Researcher: The target is a pseudouridine synthase from an Oceanospirillaceae bacterium.

Target sequence: MATAQAAQLLRELGVLQREIQNVGLWSDLSPSEEAMMSSQPFCCDSMSFTSWLQWIFVPRMLYMIESESALPGKSAMHPMAVEALAEMQEQAKGVLDSVKRLDVLISA

Starting binder: PTPAEREEEARLRRFEREQGDEDARRWAGLIRMLLARQRRRGVPPAERREFLLAMLENYPIWKAIKE

Co-folded model of the target and the binder:
Amino acid sequence: MATAQAAQLLRELGVLQREIQNVGLWSDLSPSEEAMMSSQPFCCDSMSFTSWLQWIFVPRMLYMIESESALPGKSAMHPMAVEALAEMQEQAKGVLDSVKRLDVLISA
Amino acid sequence: PTPAEREEEARLRRFEREQGDEDARRWAGLIRMLLARQRRRGVPPAERREFLLAMLENYPIWKAIKE
């Protein structure tokens, strides 16, 4: 992972956290161990998309950045985010924009 | 089903066959559910096709995060 890419990702993960907090969807209570073990994409049968971002995606990305691990290939989370937040799209615009920027940074 | 819906399903079945594992079936299942939601909202076929292709491209990152 390039140093500039890592710095940009860390900054954008911070933005993502703040945007989720701004819409009131950042939680102090983690999902149950059973929910975290879901075999479904994004744990879609056991938690919301923003919970998945908070409790699985962000920690995993931080670990990969800190360990200098290779990032996965192409990222396209933004379409999923649009569908998951469709009913609050205006209120969640900051979250959607941050996810889109993350897709671009990961795919760079 | 419309011609667009048949093409969507054909792409998903091809993806499932090419990947050949349970994770690919789960991924395709999610995409089917989301495409159905898009159709109910009146999303045009061209836009649904772009969504479908983007989601299929996203499979490797989901699988890597899961592991």

Modeller: All structures and binding changes here are computational predictions, not measurements.

Researcher: Binder E57, in helix 3, rests against target K74. Is E57V deleterious to binding?

Modeller: No, it is predicted to be neutral. Valine makes no lasting contact with the target, so the glutamate's contact seems to contribute little here. The parent sequence stays.

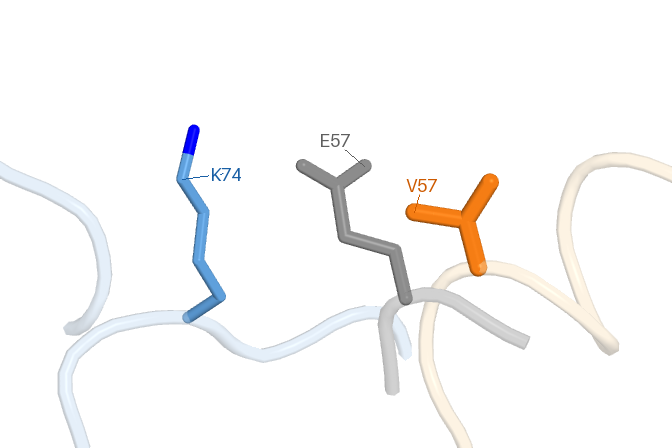
E57V beside target K74, with the old side chain gray, the new one orange and target residues blue. The close-ups each come from a single predicted structure, whose polar contacts are dashed; some don't hold up in repeat predictions, and the text doesn't count them.

Researcher: Binder K66, at the end of helix 3, only grazes target S39. Is K66R likely to strengthen binding?

Modeller: No, it is probably neutral. Arginine grazes S39 too, exchanging one long, positive side chain for another at the edge of the interface. It is not kept.

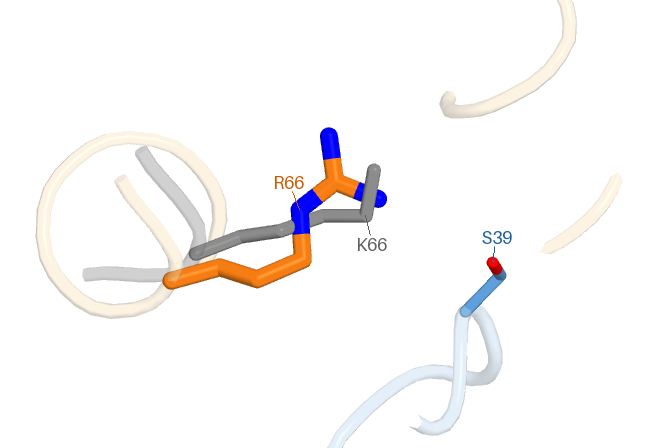
K66R near target S39.

Researcher: The binder's last residue, E67, just brushes target R60. With E67A, would the complex be more or less stable?

Modeller: About equally stable, by prediction. Alanine also brushes R60, and binder L34 loses contact with target E83. The glutamate forms no salt bridge, which may be why its charge is dispensable. The parent sequence is unchanged.

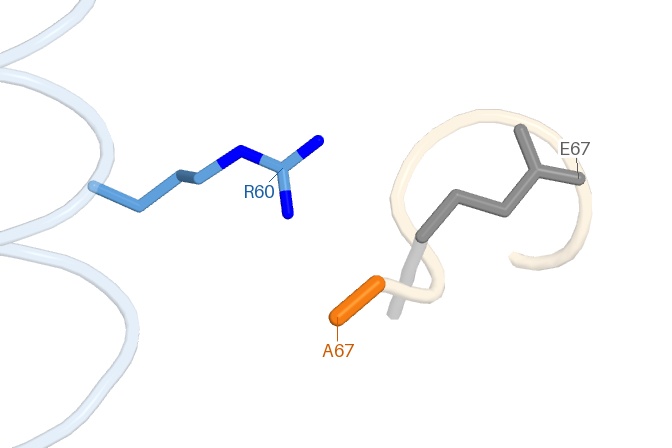
E67A near target R60.

Researcher: Suppose I introduce I61K in helix 3, where isoleucine lies against target S75. What happens to binding?

Modeller: Predicted binding stays put. Lysine leans on target K74 instead, apparently trading one modest contact for another, and is not adopted.

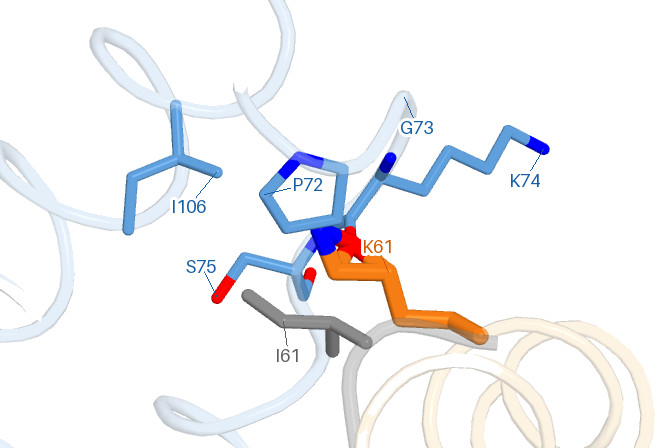
I61K with target P72, G73, K74, S75 and I106.

Researcher: Binder L34, in helix 2, touches target E83. Is L34G deleterious?

Modeller: Yes, it is predicted to be, and it is discarded. The complex has no reliable modelled arrangement, so contacts cannot explain the result. Glycine removes a hydrophobic side chain and tends to loosen helices, and either could matter.

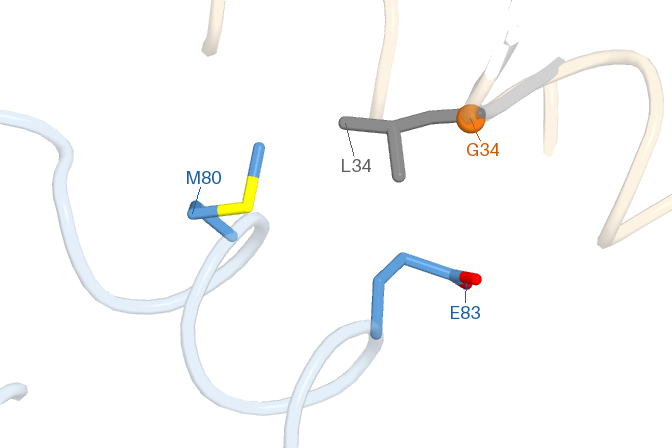
L34G with target M80 and E83.

Researcher: Returning to binder I61 and its contact with target S75, is I61V likely to strengthen binding?

Modeller: No, it is probably neutral. Valine touches target P72, K74 and S75. Binder E57 gains a salt bridge to K74, while binder L34 loses target E83. These shifts may cancel, and isoleucine remains.

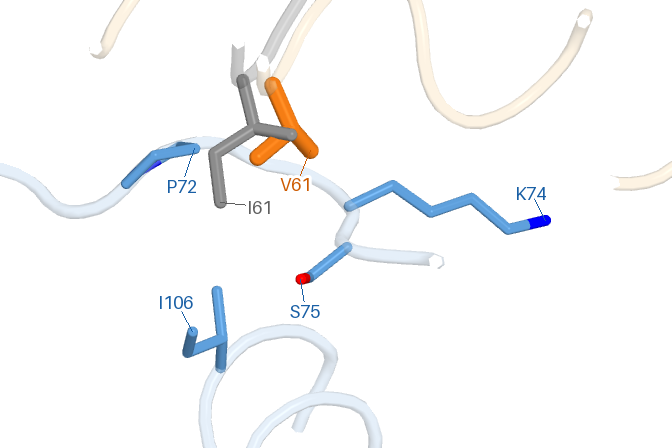
I61V with target P72, K74, S75 and I106.

Researcher: Binder W62, in helix 3, sits against target P41. Would W62F make the complex more or less stable?

Modeller: The modelled complex is about equally stable. Phenylalanine still meets P41, though binder N58 loses its hydrogen bond to the backbone of target A76. A smaller aromatic ring seems sufficient against this proline, but brings no advantage and is not kept.

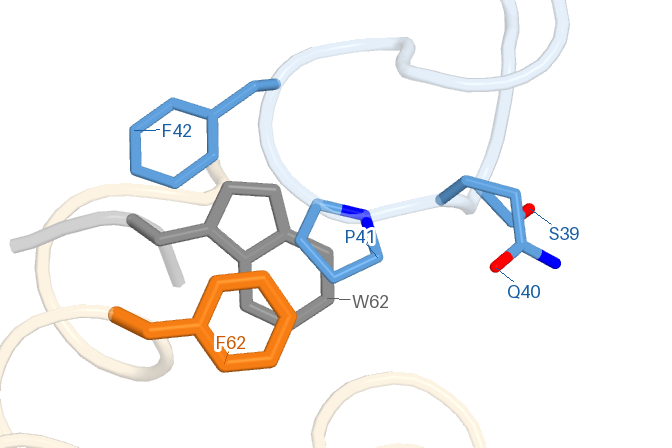
W62F with target S39, Q40, P41 and F42.

Researcher: That N58, also in helix 3, both touches target A76 and hydrogen-bonds to its backbone. What happens if I introduce N58L?

Modeller: Predicted binding increases. Leucine gives up the hydrogen bond but nestles against target F42, A76 and M77. Binder R37 also gains a salt bridge to target E83, and binder A54 meets target P79. This nonpolar patch probably suits a hydrocarbon side chain better than an amide. N58L enters the parent sequence.

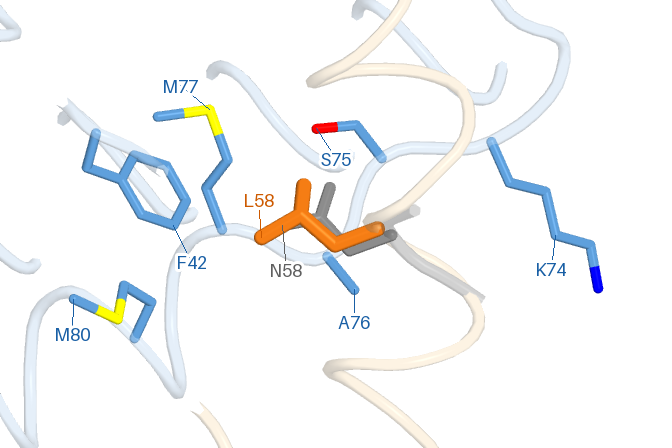
N58L with target F42, K74, S75, A76, M77 and M80.

Researcher: With binder L58 now against target F42, A76 and M77, is L58A deleterious?

Modeller: Yes, the prediction is weaker binding. Alanine reaches only target S75 and A76. Binder L30, A54 and M55 also lose target C44, P79 and M80, respectively. Being nonpolar appears insufficient without the length to fill the patch, so leucine stays.

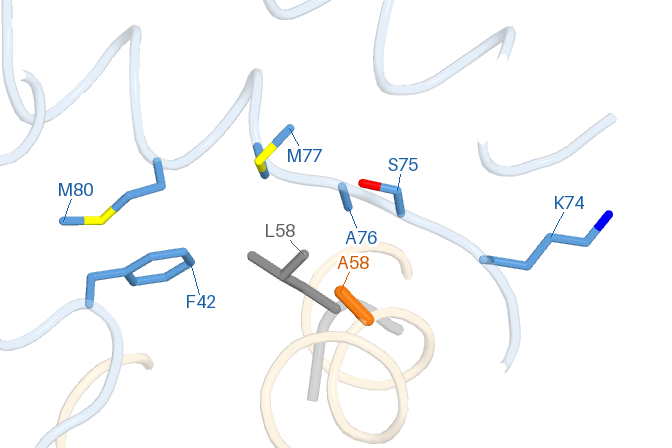
L58A with target F42, K74, S75, A76, M77 and M80.

Researcher: In this parent sequence, binder I61 touches target P72, K74 and S75. Is I61H likely to strengthen binding?

Modeller: No, it probably weakens it. Histidine retains only K74. Binder L30 gains target M80 and binder R41 gains target A86, but the R37 salt bridge and the binder's A54 and M55 contacts disappear. Lysine is tolerated in the starting binder, so the rigid ring may be more to blame than polarity. I61H is dropped.

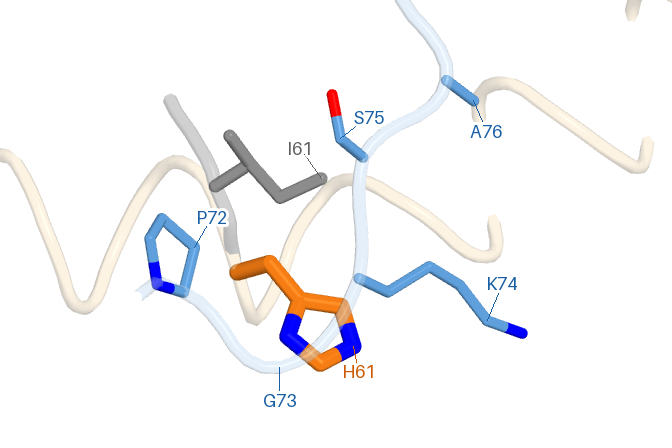
I61H with target P72, G73, K74, S75 and A76.

Researcher: Binder A64, late in helix 3, hardly reaches target R60. Would A64L leave the complex more or less stable?

Modeller: More stable, according to the prediction. Leucine contacts the target's M64 and P72, and binder W62 gains target F42. The longer side chain probably covers hydrophobic surface beyond alanine's reach. A64L joins N58L in the parent sequence.

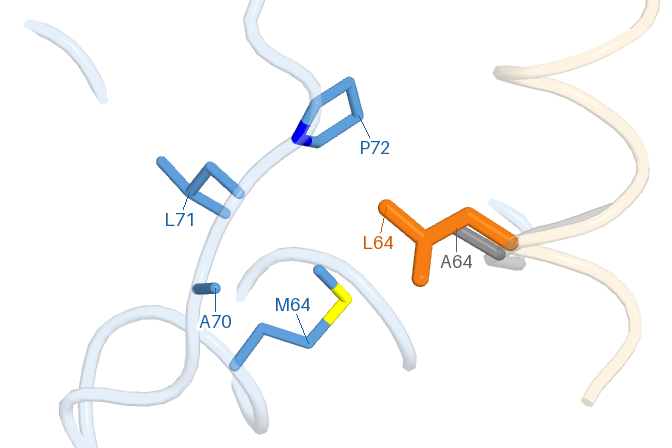
A64L with target M64, A70, L71 and P72.

Researcher: Binder E57 now forms a salt bridge with target K74. Suppose I introduce E57H. How does binding respond?

Modeller: It is expected to decrease. Histidine carries no negative charge and scarcely touches K74. Valine is harmless in the starting binder, which lacks this bridge, so either the charge pair now matters or the ring fits poorly. Glutamate stays.

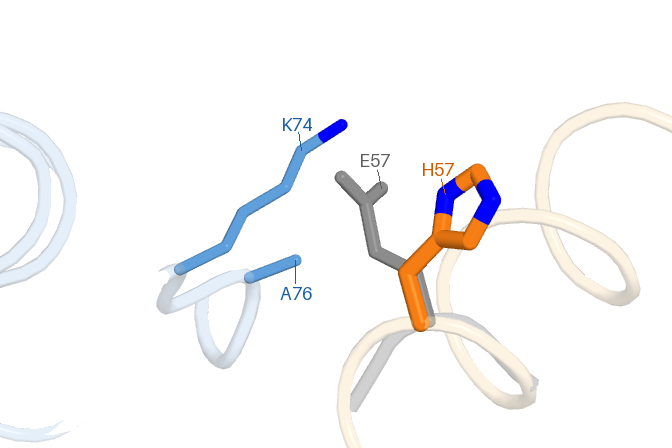
E57H with target K74 and A76.

Researcher: Binder L30, in helix 2, lies against target P41, F42 and C44. Is L30K deleterious?

Modeller: Yes, severely so in the prediction, and it is rejected. No dependable pose emerges, leaving lysine's contacts unknown. A plausible cause is the cost of burying a charge against three largely nonpolar residues.

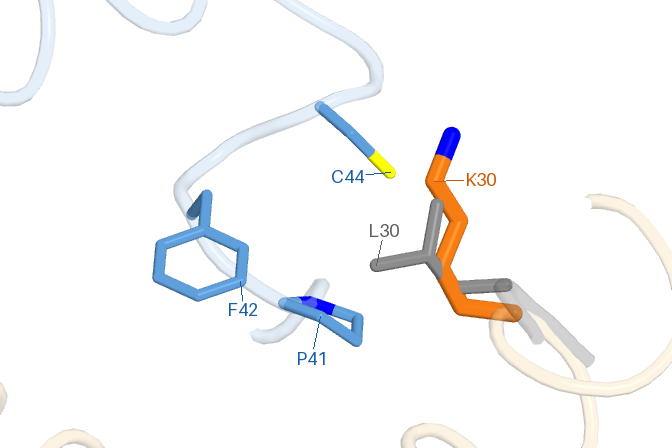
L30K with target P41, F42 and C44.

Researcher: Binder I61 still touches target P72, K74 and S75. Is I61L likely to strengthen binding?

Modeller: Yes, and the predicted gain is large. Leucine touches P72 and S75, while binder R37 adds packing against target E83. These contacts hardly explain so large a change. Leucine branches farther from the backbone than isoleucine or valine and favors helices more, so it may seat helix 3 better. I61L goes into the parent sequence.

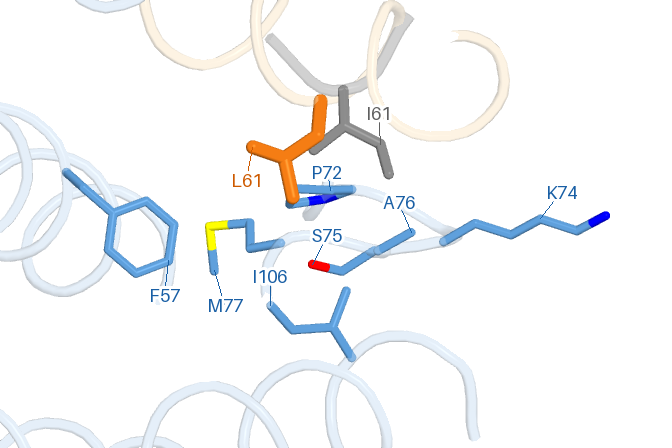
I61L with target F57, P72, K74, S75, A76, M77 and I106.

Researcher: Binder L58 currently contacts target A76 and M77. With L58P, is the complex more or less stable?

Modeller: It is predicted to be far less stable. Proline keeps only A76. Binder M55 gains target P79, but binder L34 loses target M80, and binder R37 loses both its packing and its salt bridge with target E83. Proline lacks leucine's reach and a backbone amide hydrogen, so it probably underfills the patch and distorts the helix. Leucine remains.

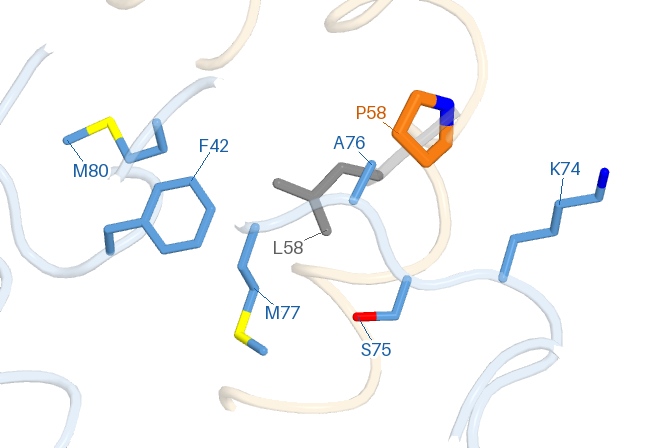
L58P with target F42, K74, S75, A76, M77 and M80.

Researcher: Binder R41, in helix 2, forms a salt bridge with target E83. What happens if I introduce R41Y?

Modeller: Modelled binding decreases. Tyrosine finds no steady partner, and binder L34 and R37 also let go of E83. Elsewhere, binder L30 gains target M80, binder P60 gains target P72, and binder L64 makes a backbone hydrogen bond to target R60. These apparently cannot replace the lost charge pairs, so R41Y is set aside.

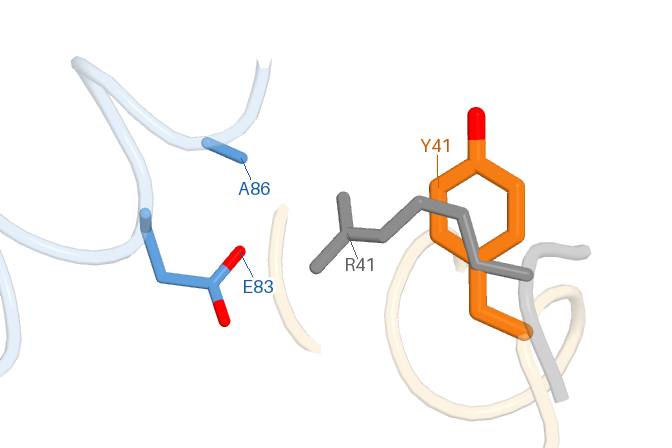
R41Y with target E83 and A86.

Researcher: Starting from the same salt bridge between binder R41 and target E83, is R41H deleterious?

Modeller: Yes, it is predicted to be. Histidine makes no persistent target contact. Binder P60 gains target P72, while binder R37 loses its packing on E83 but keeps its salt bridge. Both replacements suggest that this position needs arginine's reach and positive charge, so it stays.

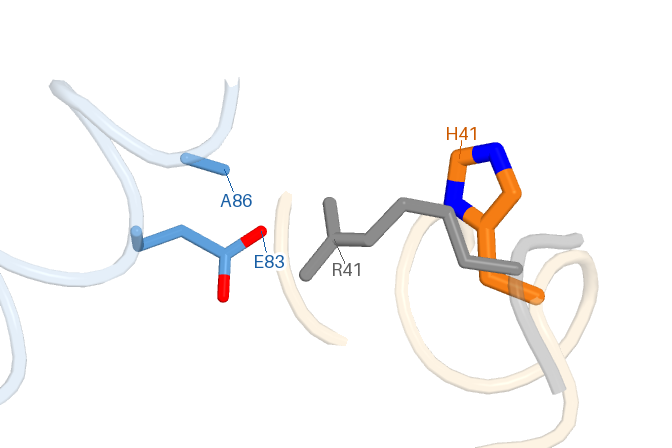
R41H with target E83 and A86.

Researcher: Which design is best overall?

Modeller: The one carrying N58L+A64L+I61L. It has a confidently modelled interface and far better predicted binding than the starting binder.

Final binder: PTPAEREEEARLRRFEREQGDEDARRWAGLIRMLLARQRRRGVPPAERREFLLAMLELYPLWKLIKE

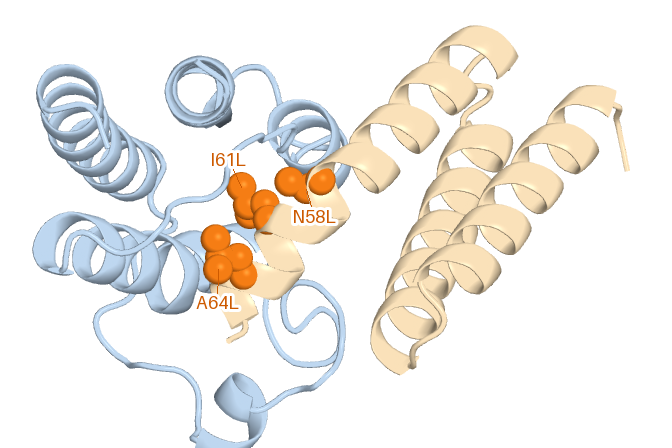
The final complex, with the target pale blue, the binder pale orange and the side chains changed from the start as orange spheres.

Researcher: What does this target want from a binder?

Modeller: The predictions favor a hydrophobic face with charged partners alongside it. On binder helix 3, they favor leucine at 58 against target A76 and M77, at 61 against target P72 and S75, and at 64 against target M64, L71 and P72. On helix 2, they favor keeping L30 against target P41, F42 and C44, and L34 against target M80 and E83. Binder R41 pairs with target E83, supported by binder R37 and Q38, and glutamate is favored over histidine at binder 57, near target K74.

Tryptophan or phenylalanine serves at binder 62, while 66 and 67 tolerate the mutations tried. Binder R26, W27, F51, A54, M55 and I65 also contact the target, but no design tests them.

The predictions argue against lysine at binder 30, glycine at 34, tyrosine or histidine at 41, alanine or proline at 58, and histidine at 61.